Designing an antibody Fv against an aminoglycoside acetyltransferase

The target was aminoglycoside 6'-N-acetyltransferase from Rhodobacterales.

Target sequence: MQRQASSGLMYEFRPVTRADYDMLREWLGQAHVTPVWGPPEHEIALIDAEIDGGDCKMHIVAKDGEAFAFIQDWCPHLAGVPHFTDTAQGTRAVDTFLGAPNFLGQGHAKAYVRQYAQSLLDGGAPEVVTDPRLTNPRGIAMFRSAGFVPGAIRPCEDGELVQNMHFRRS

Starting Fv, numbered sequentially along each chain: VH: QVQLKESGPGLVAPSQSLSITCTVSGFSRGKPEDSWIRQPPGKGLEWLGVILFYATKIYNSAFLSRLSISKDNSKSQVFLKMNSLQTDDTAIYYCVRSYGPDDIVWGAGTTVTVSS VL: DVLMTQTPLSLPVSLGDQASISCRSSQSLVDSSGDSLLEWYLQKPGQSPQLLIYKASNRLSGVPDRFSGSGSGTDFTLKINRVEAEDLGLYYCFQSRHWPHTFGGGTKLEIK

Predicted complex (target, then binder):
Amino acid sequence: MQRQASSGLMYEFRPVTRADYDMLREWLGQAHVTPVWGPPEHEIALIDAEIDGGDCKMHIVAKDGEAFAFIQDWCPHLAGVPHFTDTAQGTRAVDTFLGAPNFLGQGHAKAYVRQYAQSLLDGGAPEVVTDPRLTNPRGIAMFRSAGFVPGAIRPCEDGELVQNMHFRRS
Amino acid sequence: QVQLKESGPGLVAPSQSLSITCTVSGFSRGKPEDSWIRQPPGKGLEWLGVILFYATKIYNSAFLSRLSISKDNSKSQVFLKMNSLQTDDTAIYYCVRSYGPDDIVWGAGTTVTVSS
Amino acid sequence: DVLMTQTPLSLPVSLGDQASISCRSSQSLVDSSGDSLLEWYLQKPGQSPQLLIYKASNRLSGVPDRFSGSGSGTDFTLKINRVEAEDLGLYYCFQSRHWPHTFGGGTKLEIK
């Protein structure tokens, strides 16, 4: 069995399975998630389309065996998004939401995002990027606190402005 | 007011390859899926395959060995390539973009005739 | 692959009649939310197919209310109350629940 994290790391990342859909649907319906992510059934349909070997790699985040968040990574060059055309080959983009309300406000998001992004760099990605919308200042602040550095502001595939952010080796 | 337009070769000889470009114009909405569908003369609609936003591809099993779908979102283009054409590959070829179950846009189609 | 069996193949009508088209799938089309992912299309001569009904029973905006879809799971029906001349053409059911997506064989609605 392949492990997502090495011994001694704070968070575990396991691949999403169809058994997770009820939990993900519940998380996607919560007030702190719905302003940023789409309707639950739309998001579950997207996950279901990618789950059997798509480029978008999706994980459940757990701490001490308790699942609480969702994180995914994907290749911006394969997707061909307009705001990341100038990134290096092999770059991975990340999106996340913290699902369980009892994990909010305790620094978990910045910590597991940093751990996940570092694992992508260790796996050979030249950098890790993220594209929060300008209308999501909490997301931007969280990624900054995780070690992402703001870059260009650009329109994404639907014309809305995103804040490109970059996580690189120090 | 998204519009799709297919551009293809018209006439192709048997055993050759088909390449069709679908150009999408208008504002994109979210993370679309792009499909190819064809209709042979006097026959029904036949789903060929799809490319998802993150570039996952899924093909009709009958075409797996000779069909390739790709895209370039920076140019708003989706591509169909089909190898080893035979006369029964003559059809109208459509590109179709989906933004959700109630938000589906079809191109006008392009006719491809496979004949010597 | 999901087999979509559509009946009848030809449906001759007089204007003003009620028309009914059946579609049966070889597997359930119900998704994780309980919706049946079954669409109905009309293709008029010389035109691209146009979506009428999605999720088995929801009319697309702008589709006349004489069109109604019903059914769930594996058995579906499209009904046209008081057929008009503009309703003539080829009708297809389409499932989007399972990869690969598949069409029914079509039903020609025509004047007798």

Every structure here was computed, and every effect came from a prediction model's score for the interface rather than from a measurement.

The first trial, heavy-chain Ala55Gly in CDR-H2, made predicted binding much stronger and became the parent for the next. Alanine had rested against target Leu78, whereas glycine only grazed Leu78 and Ala79. Heavy-chain Leu52 and Asn73 gained packing against target Glu50 and Glu157, respectively, while contacts elsewhere with target Val81 and Glu41 disappeared and heavy-chain Tyr54 left target Glu50. Glycine has no side chain and allows unusual backbone angles, so it may have let the loop settle more comfortably.

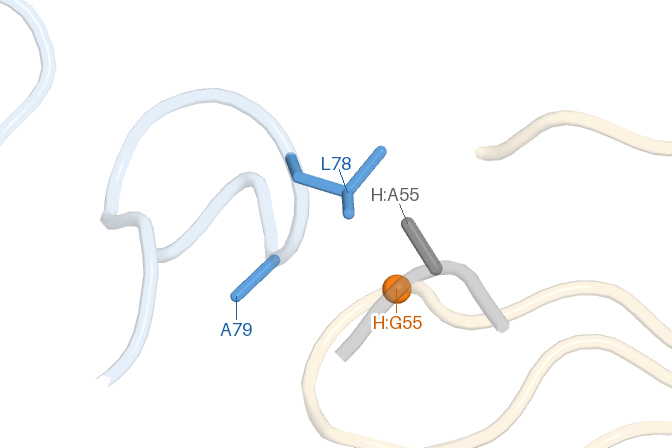
Heavy-chain Ala55Gly beside target Leu78 and Ala79, with the old side chain in gray, the new residue in orange and target residues in blue. These views use one predicted model apiece and draw its polar contacts as dashes; the text follows the consensus of the predictions, so the two can differ.

With heavy-chain Lys31His + Tyr54Ile + Ile58Pro + Tyr99Phe, computed binding went down sharply, and the Fv could no longer be placed reliably. In the parent, heavy-chain Lys31 formed a salt bridge with target Glu43. Heavy-chain Tyr54 lay against target Leu46, Cys56 and Trp74, hydrogen-bonded to Gln72 and Asp95, and made a backbone-to-backbone bond with Ala79. Isoleucine offers neither tyrosine's ring nor its hydroxyl, a plausible cost, although the four replacements could not be judged separately.

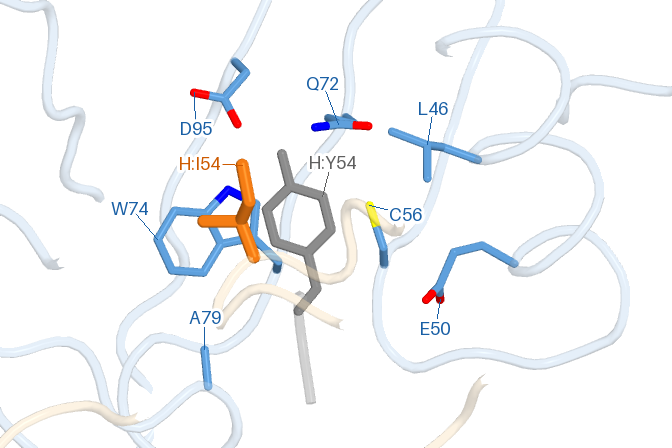
Heavy-chain Tyr54Ile among target Leu46, Glu50, Cys56, Gln72, Trp74, Ala79 and Asp95.

Heavy-chain Gly55Trp was predicted to be very harmful. The model found no dependable arrangement for the complex. Glycine's light contact with target Leu78 and Ala79 probably did not mean that there was room for a bulky indole ring.

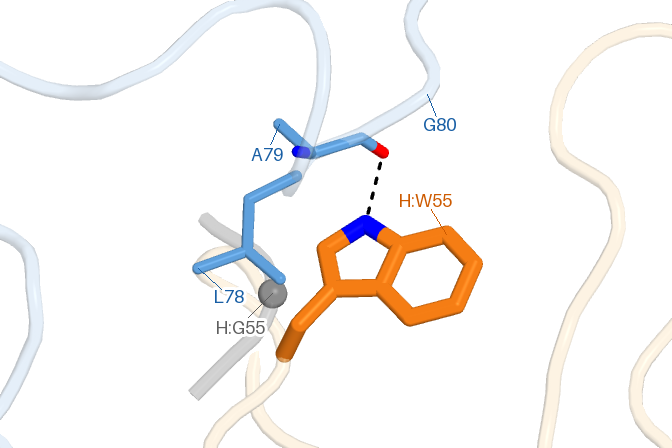
Heavy-chain Gly55Trp near target Leu78, Ala79 and Gly80.

The next trial, heavy-chain Phe27Leu + Phe53His + Gly55Asn + Asp102Tyr, was inferior to the parent by the score. The new asparagine packed against target Leu78, but the histidine only brushed target Glu157, where phenylalanine had packed. The leucine made faint contact with target Asp158, and the tyrosine found no steady partner. The salt bridge from heavy-chain Lys31 to target Glu43 was lost, as was a hydrogen bond from heavy-chain Thr56 to the backbone of target Asp55. These losses may have outweighed the added packing.

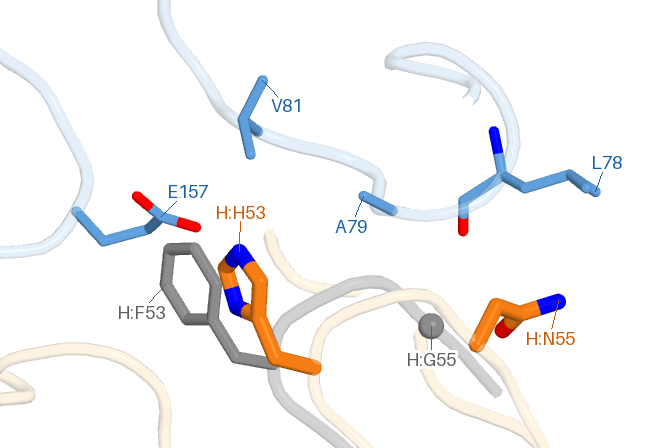
Heavy-chain Phe53His + Gly55Asn with target Leu78, Ala79, Val81 and Glu157.

After heavy-chain Tyr54Ser, predicted binding was far weaker, with no trustworthy placement of the Fv. This trial isolated the tyrosine. Serine retains a hydroxyl, but it was presumably too short to reach target Gln72 and Asp95 or to fill the space beside Cys56 and Trp74.

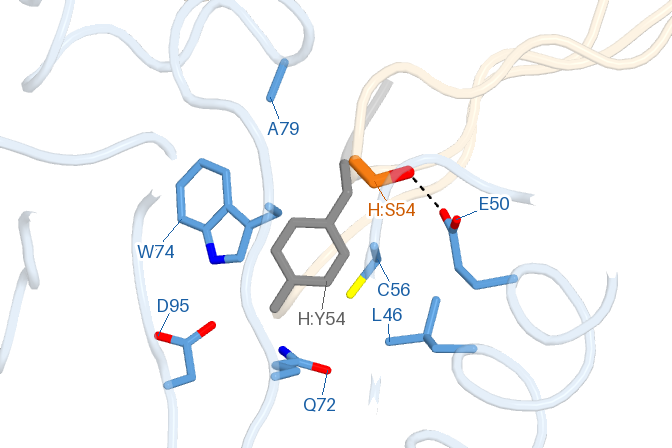
Heavy-chain Tyr54Ser with target residues including Cys56, Gln72, Trp74 and Asp95.

Heavy-chain Gly55Leu sent computed binding far down and left the binding geometry uncertain. Alanine, tryptophan and leucine had now each fared much worse than glycine, suggesting that the loop needed either minimal bulk or glycine's backbone freedom beside target Leu78.

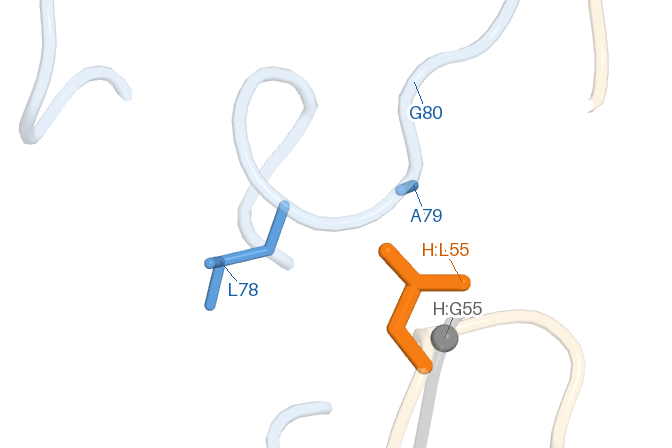
Heavy-chain Gly55Leu next to target Leu78, Ala79 and Gly80.

The replacement heavy-chain Phe53Arg was greatly inferior by the score. Phenylalanine had packed against target Glu157, and the variant gave no reliable complex to inspect. Although arginine can pair with glutamate, its long, charged side chain may have fitted this spot poorly.

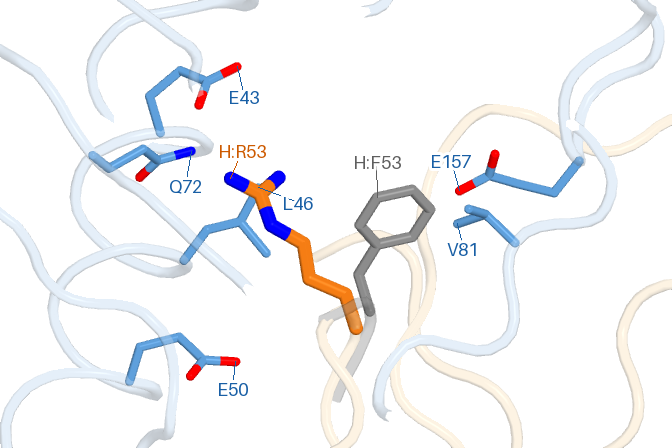
Heavy-chain Phe53Arg amid target Glu43, Leu46, Glu50, Gln72, Val81 and Glu157.

At the same position, heavy-chain Phe53Asn was predicted to be harmless, scoring about level with the parent, which was retained. Asparagine traded the packing on target Glu157 for glancing contacts with Leu46, Glu50 and Ala79. Heavy-chain Thr56 lost its hydrogen bond to target Glu50, but heavy-chain Tyr54 gained packing there, and light-chain Ser33 bonded to target Arg25. The ring thus seemed dispensable, perhaps because other contacts compensated.

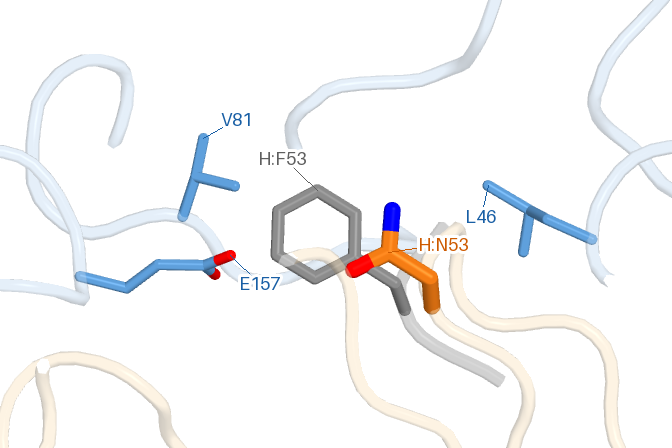
Heavy-chain Phe53Asn with target Leu46, Val81 and Glu157.

Heavy-chain Lys31Phe + Thr56Lys + Tyr99Gln + Pro101His made predicted binding much weaker, and the model settled on no clear pose. The set removed the positive charge that had paired with target Glu43 and the threonine that had bonded to target Glu50 and Asp55. It also altered CDR-H3 beside target His42. Any of these changes could have contributed.

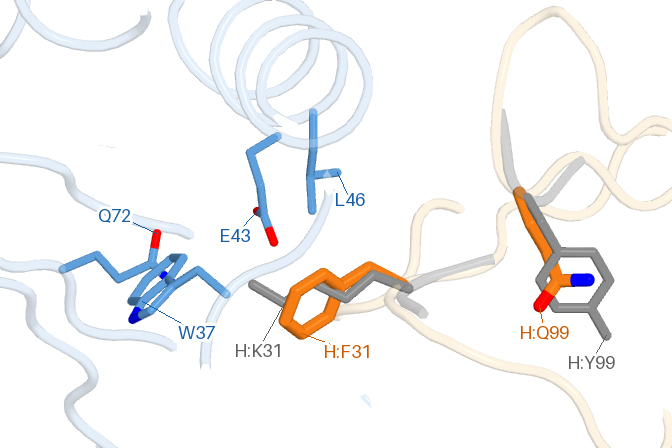
Heavy-chain Lys31Phe + Tyr99Gln, laid onto the parent's pose, with target Trp37, Glu43, Leu46 and Gln72.

Combining heavy-chain Gly30Leu + Tyr54Glu + Thr56Arg with light-chain Arg97Ile was predicted to be severely harmful. No new contacts could be read with confidence. Glutamate in place of the tyrosine would have brought negative charge toward target Asp95. The light-chain replacement removed a salt bridge to target Asp48, though also a close approach to the like-charged target Arg18. The individual effects remained unresolved.

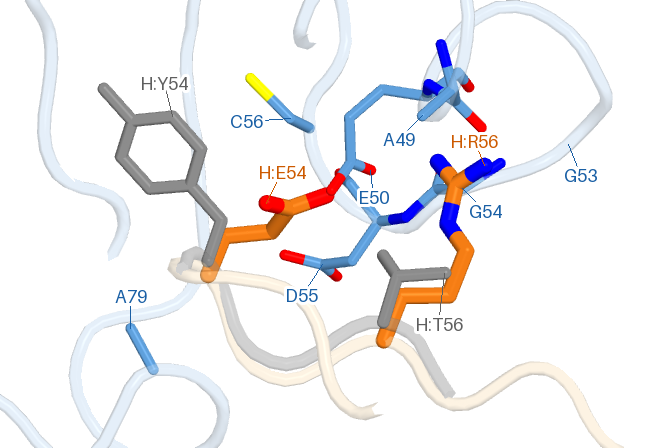
Heavy-chain Tyr54Glu + Thr56Arg, laid onto the parent's pose, with target residues including Glu50, Gly54, Asp55, Cys56 and Ala79.

With heavy-chain Arg29Met in CDR-H1, computed binding went up, and this variant became the parent. Both side chains only skimmed target Asp158, so the local contacts did not explain the gain. Farther away, light-chain Ser32 gained packing against target Arg18 and a hydrogen bond to its backbone, while heavy-chain Asp102 came close to the like-charged target Glu41.

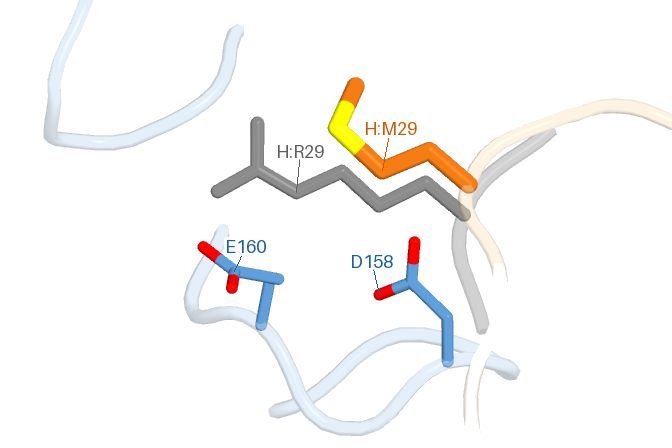
Heavy-chain Arg29Met near target Asp158 and Glu160.

Heavy-chain Gly100Ser in CDR-H3 weakened predicted binding. Serine packed against target His42, which glycine had scarcely reached, but the hydrogen bonds to that histidine from heavy-chain Asp102 and the heavy-chain Tyr99 backbone both disappeared. The added side chain probably disturbed the loop's fit, at a cost that easing the repulsion with target Glu41 did not repay.

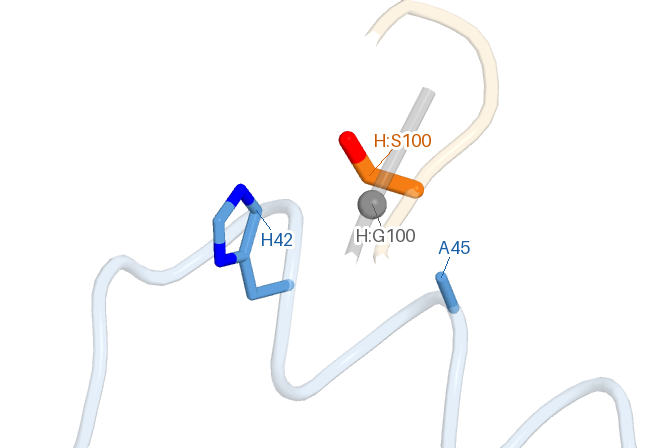
Heavy-chain Gly100Ser beside target His42 and Ala45.

Heavy-chain Met29Pro + Glu33Trp together with light-chain Lys55Tyr + Trp99Arg was superior by the score, and all four were carried forward. The proline made no steady contact. Heavy-chain Trp33 packed against target Ala45 and Leu46, where glutamate had merely grazed Ala49, and heavy-chain Phe53 also gained contact with target Leu46. Light-chain Tyr55 turned a faint contact with target Glu41 into a hydrogen bond, and light-chain Arg99 exchanged packing on target Ala49 for a bond to its backbone. Heavy-chain Asp102 no longer sat close to target Glu41. Covering the nonpolar part of this acidic helix may have helped, but no replacement was tested alone.

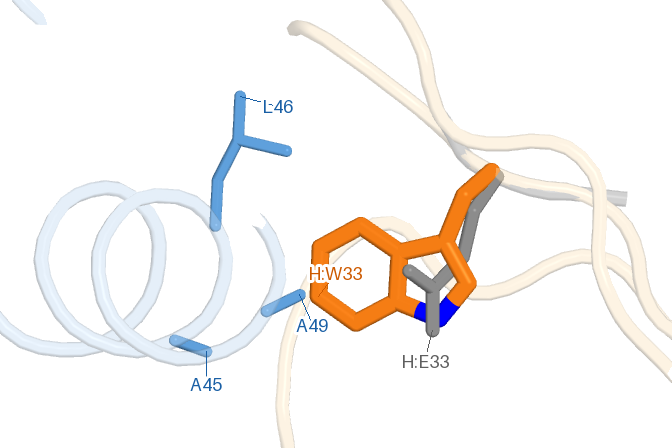
Heavy-chain Glu33Trp with target Ala45, Leu46 and Ala49.

Heavy-chain Asp102Asn brought computed binding down. Aspartate had hydrogen-bonded to target His42, whereas the similarly sized asparagine hardly touched it, suggesting that the carboxylate mattered. The salt bridge from heavy-chain Lys31 to target Glu43 and some packing on target Leu46 and Glu41 were also lost, although light-chain Arg99 gained a bond to the backbone of target Asp52.

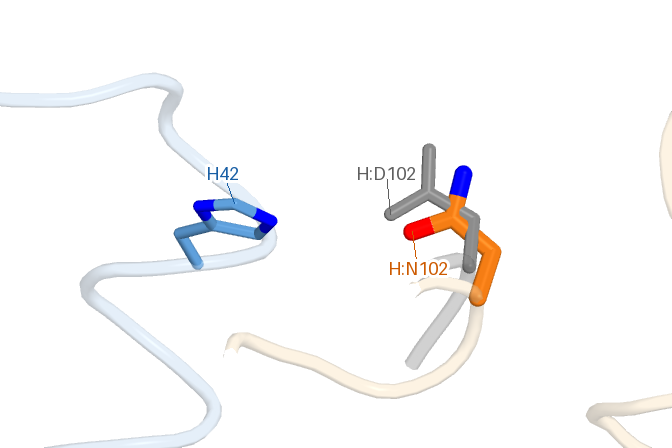
Heavy-chain Asp102Asn beside target His42.

With heavy-chain Tyr54Val + Tyr99Gln + Gly100Asn + Asp103Asn, predicted binding was far weaker, and no convincing complex emerged. Valine could not supply the tyrosine's side-chain hydrogen bonds, and the other three positions all bordered target His42. Earlier single replacements made heavy-chain positions 54 and 100 the likeliest suspects.

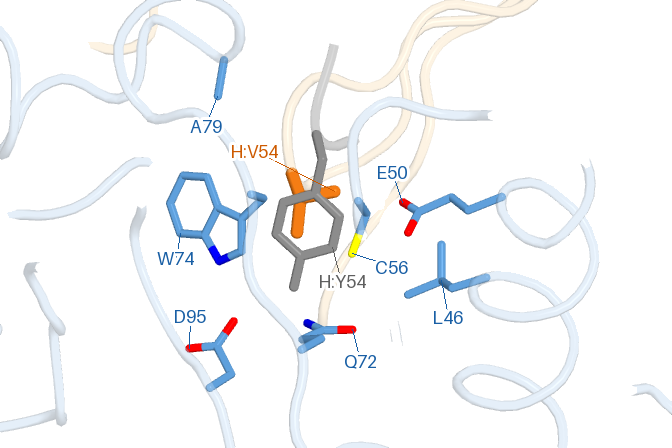
Heavy-chain Tyr54Val among target Leu46, Glu50, Cys56, Gln72, Trp74, Ala79 and Asp95.

The best design overall carried heavy-chain Arg29Pro + Glu33Trp + Ala55Gly and light-chain Lys55Tyr + Trp99Arg. Its interface was modelled confidently, and its predicted binding was much stronger than that of the starting Fv.

Final sequence: VH: QVQLKESGPGLVAPSQSLSITCTVSGFSPGKPWDSWIRQPPGKGLEWLGVILFYGTKIYNSAFLSRLSISKDNSKSQVFLKMNSLQTDDTAIYYCVRSYGPDDIVWGAGTTVTVSS VL: DVLMTQTPLSLPVSLGDQASISCRSSQSLVDSSGDSLLEWYLQKPGQSPQLLIYYASNRLSGVPDRFSGSGSGTDFTLKINRVEAEDLGLYYCFQSRHRPHTFGGGTKLEIK

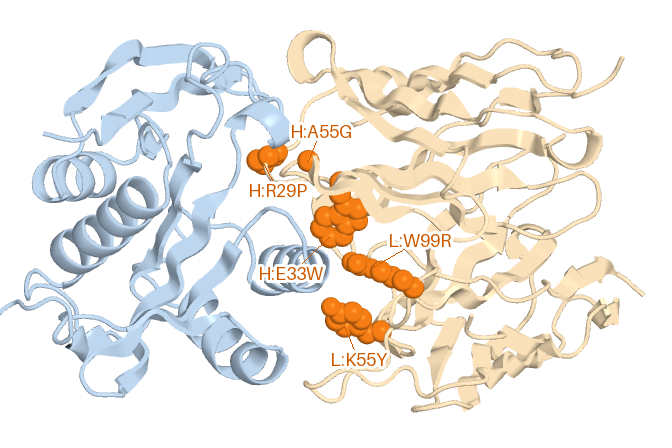
The whole final complex, with the target in pale blue, the binder in pale orange and side chains that differ from the start as orange spheres.

The predictions favored an interface built around CDR-H2. Heavy-chain position 54 called for tyrosine, with a ring to lie against target Cys56 and Trp74 and a hydroxyl to reach Gln72 and Asp95, and position 55 called for glycine. At target His42, they favored a small heavy-chain Gly100 and an acidic heavy-chain Asp102. Heavy-chain Lys31 and Thr56 supplied a positive charge for target Glu43 and a hydrogen bond for target Glu50, though neither was varied alone. Heavy-chain Pro29 and Trp33 with light-chain Tyr55 and Arg99 were favored as a group, adding aromatic packing and hydrogen bonds along the target helix from Glu41 to Ala49. On the heavy chain, the changes to avoid were removing the tyrosine at 54, adding a side chain at 55 or 100, neutralizing 102, and placing arginine at 53, where phenylalanine and asparagine served about equally well.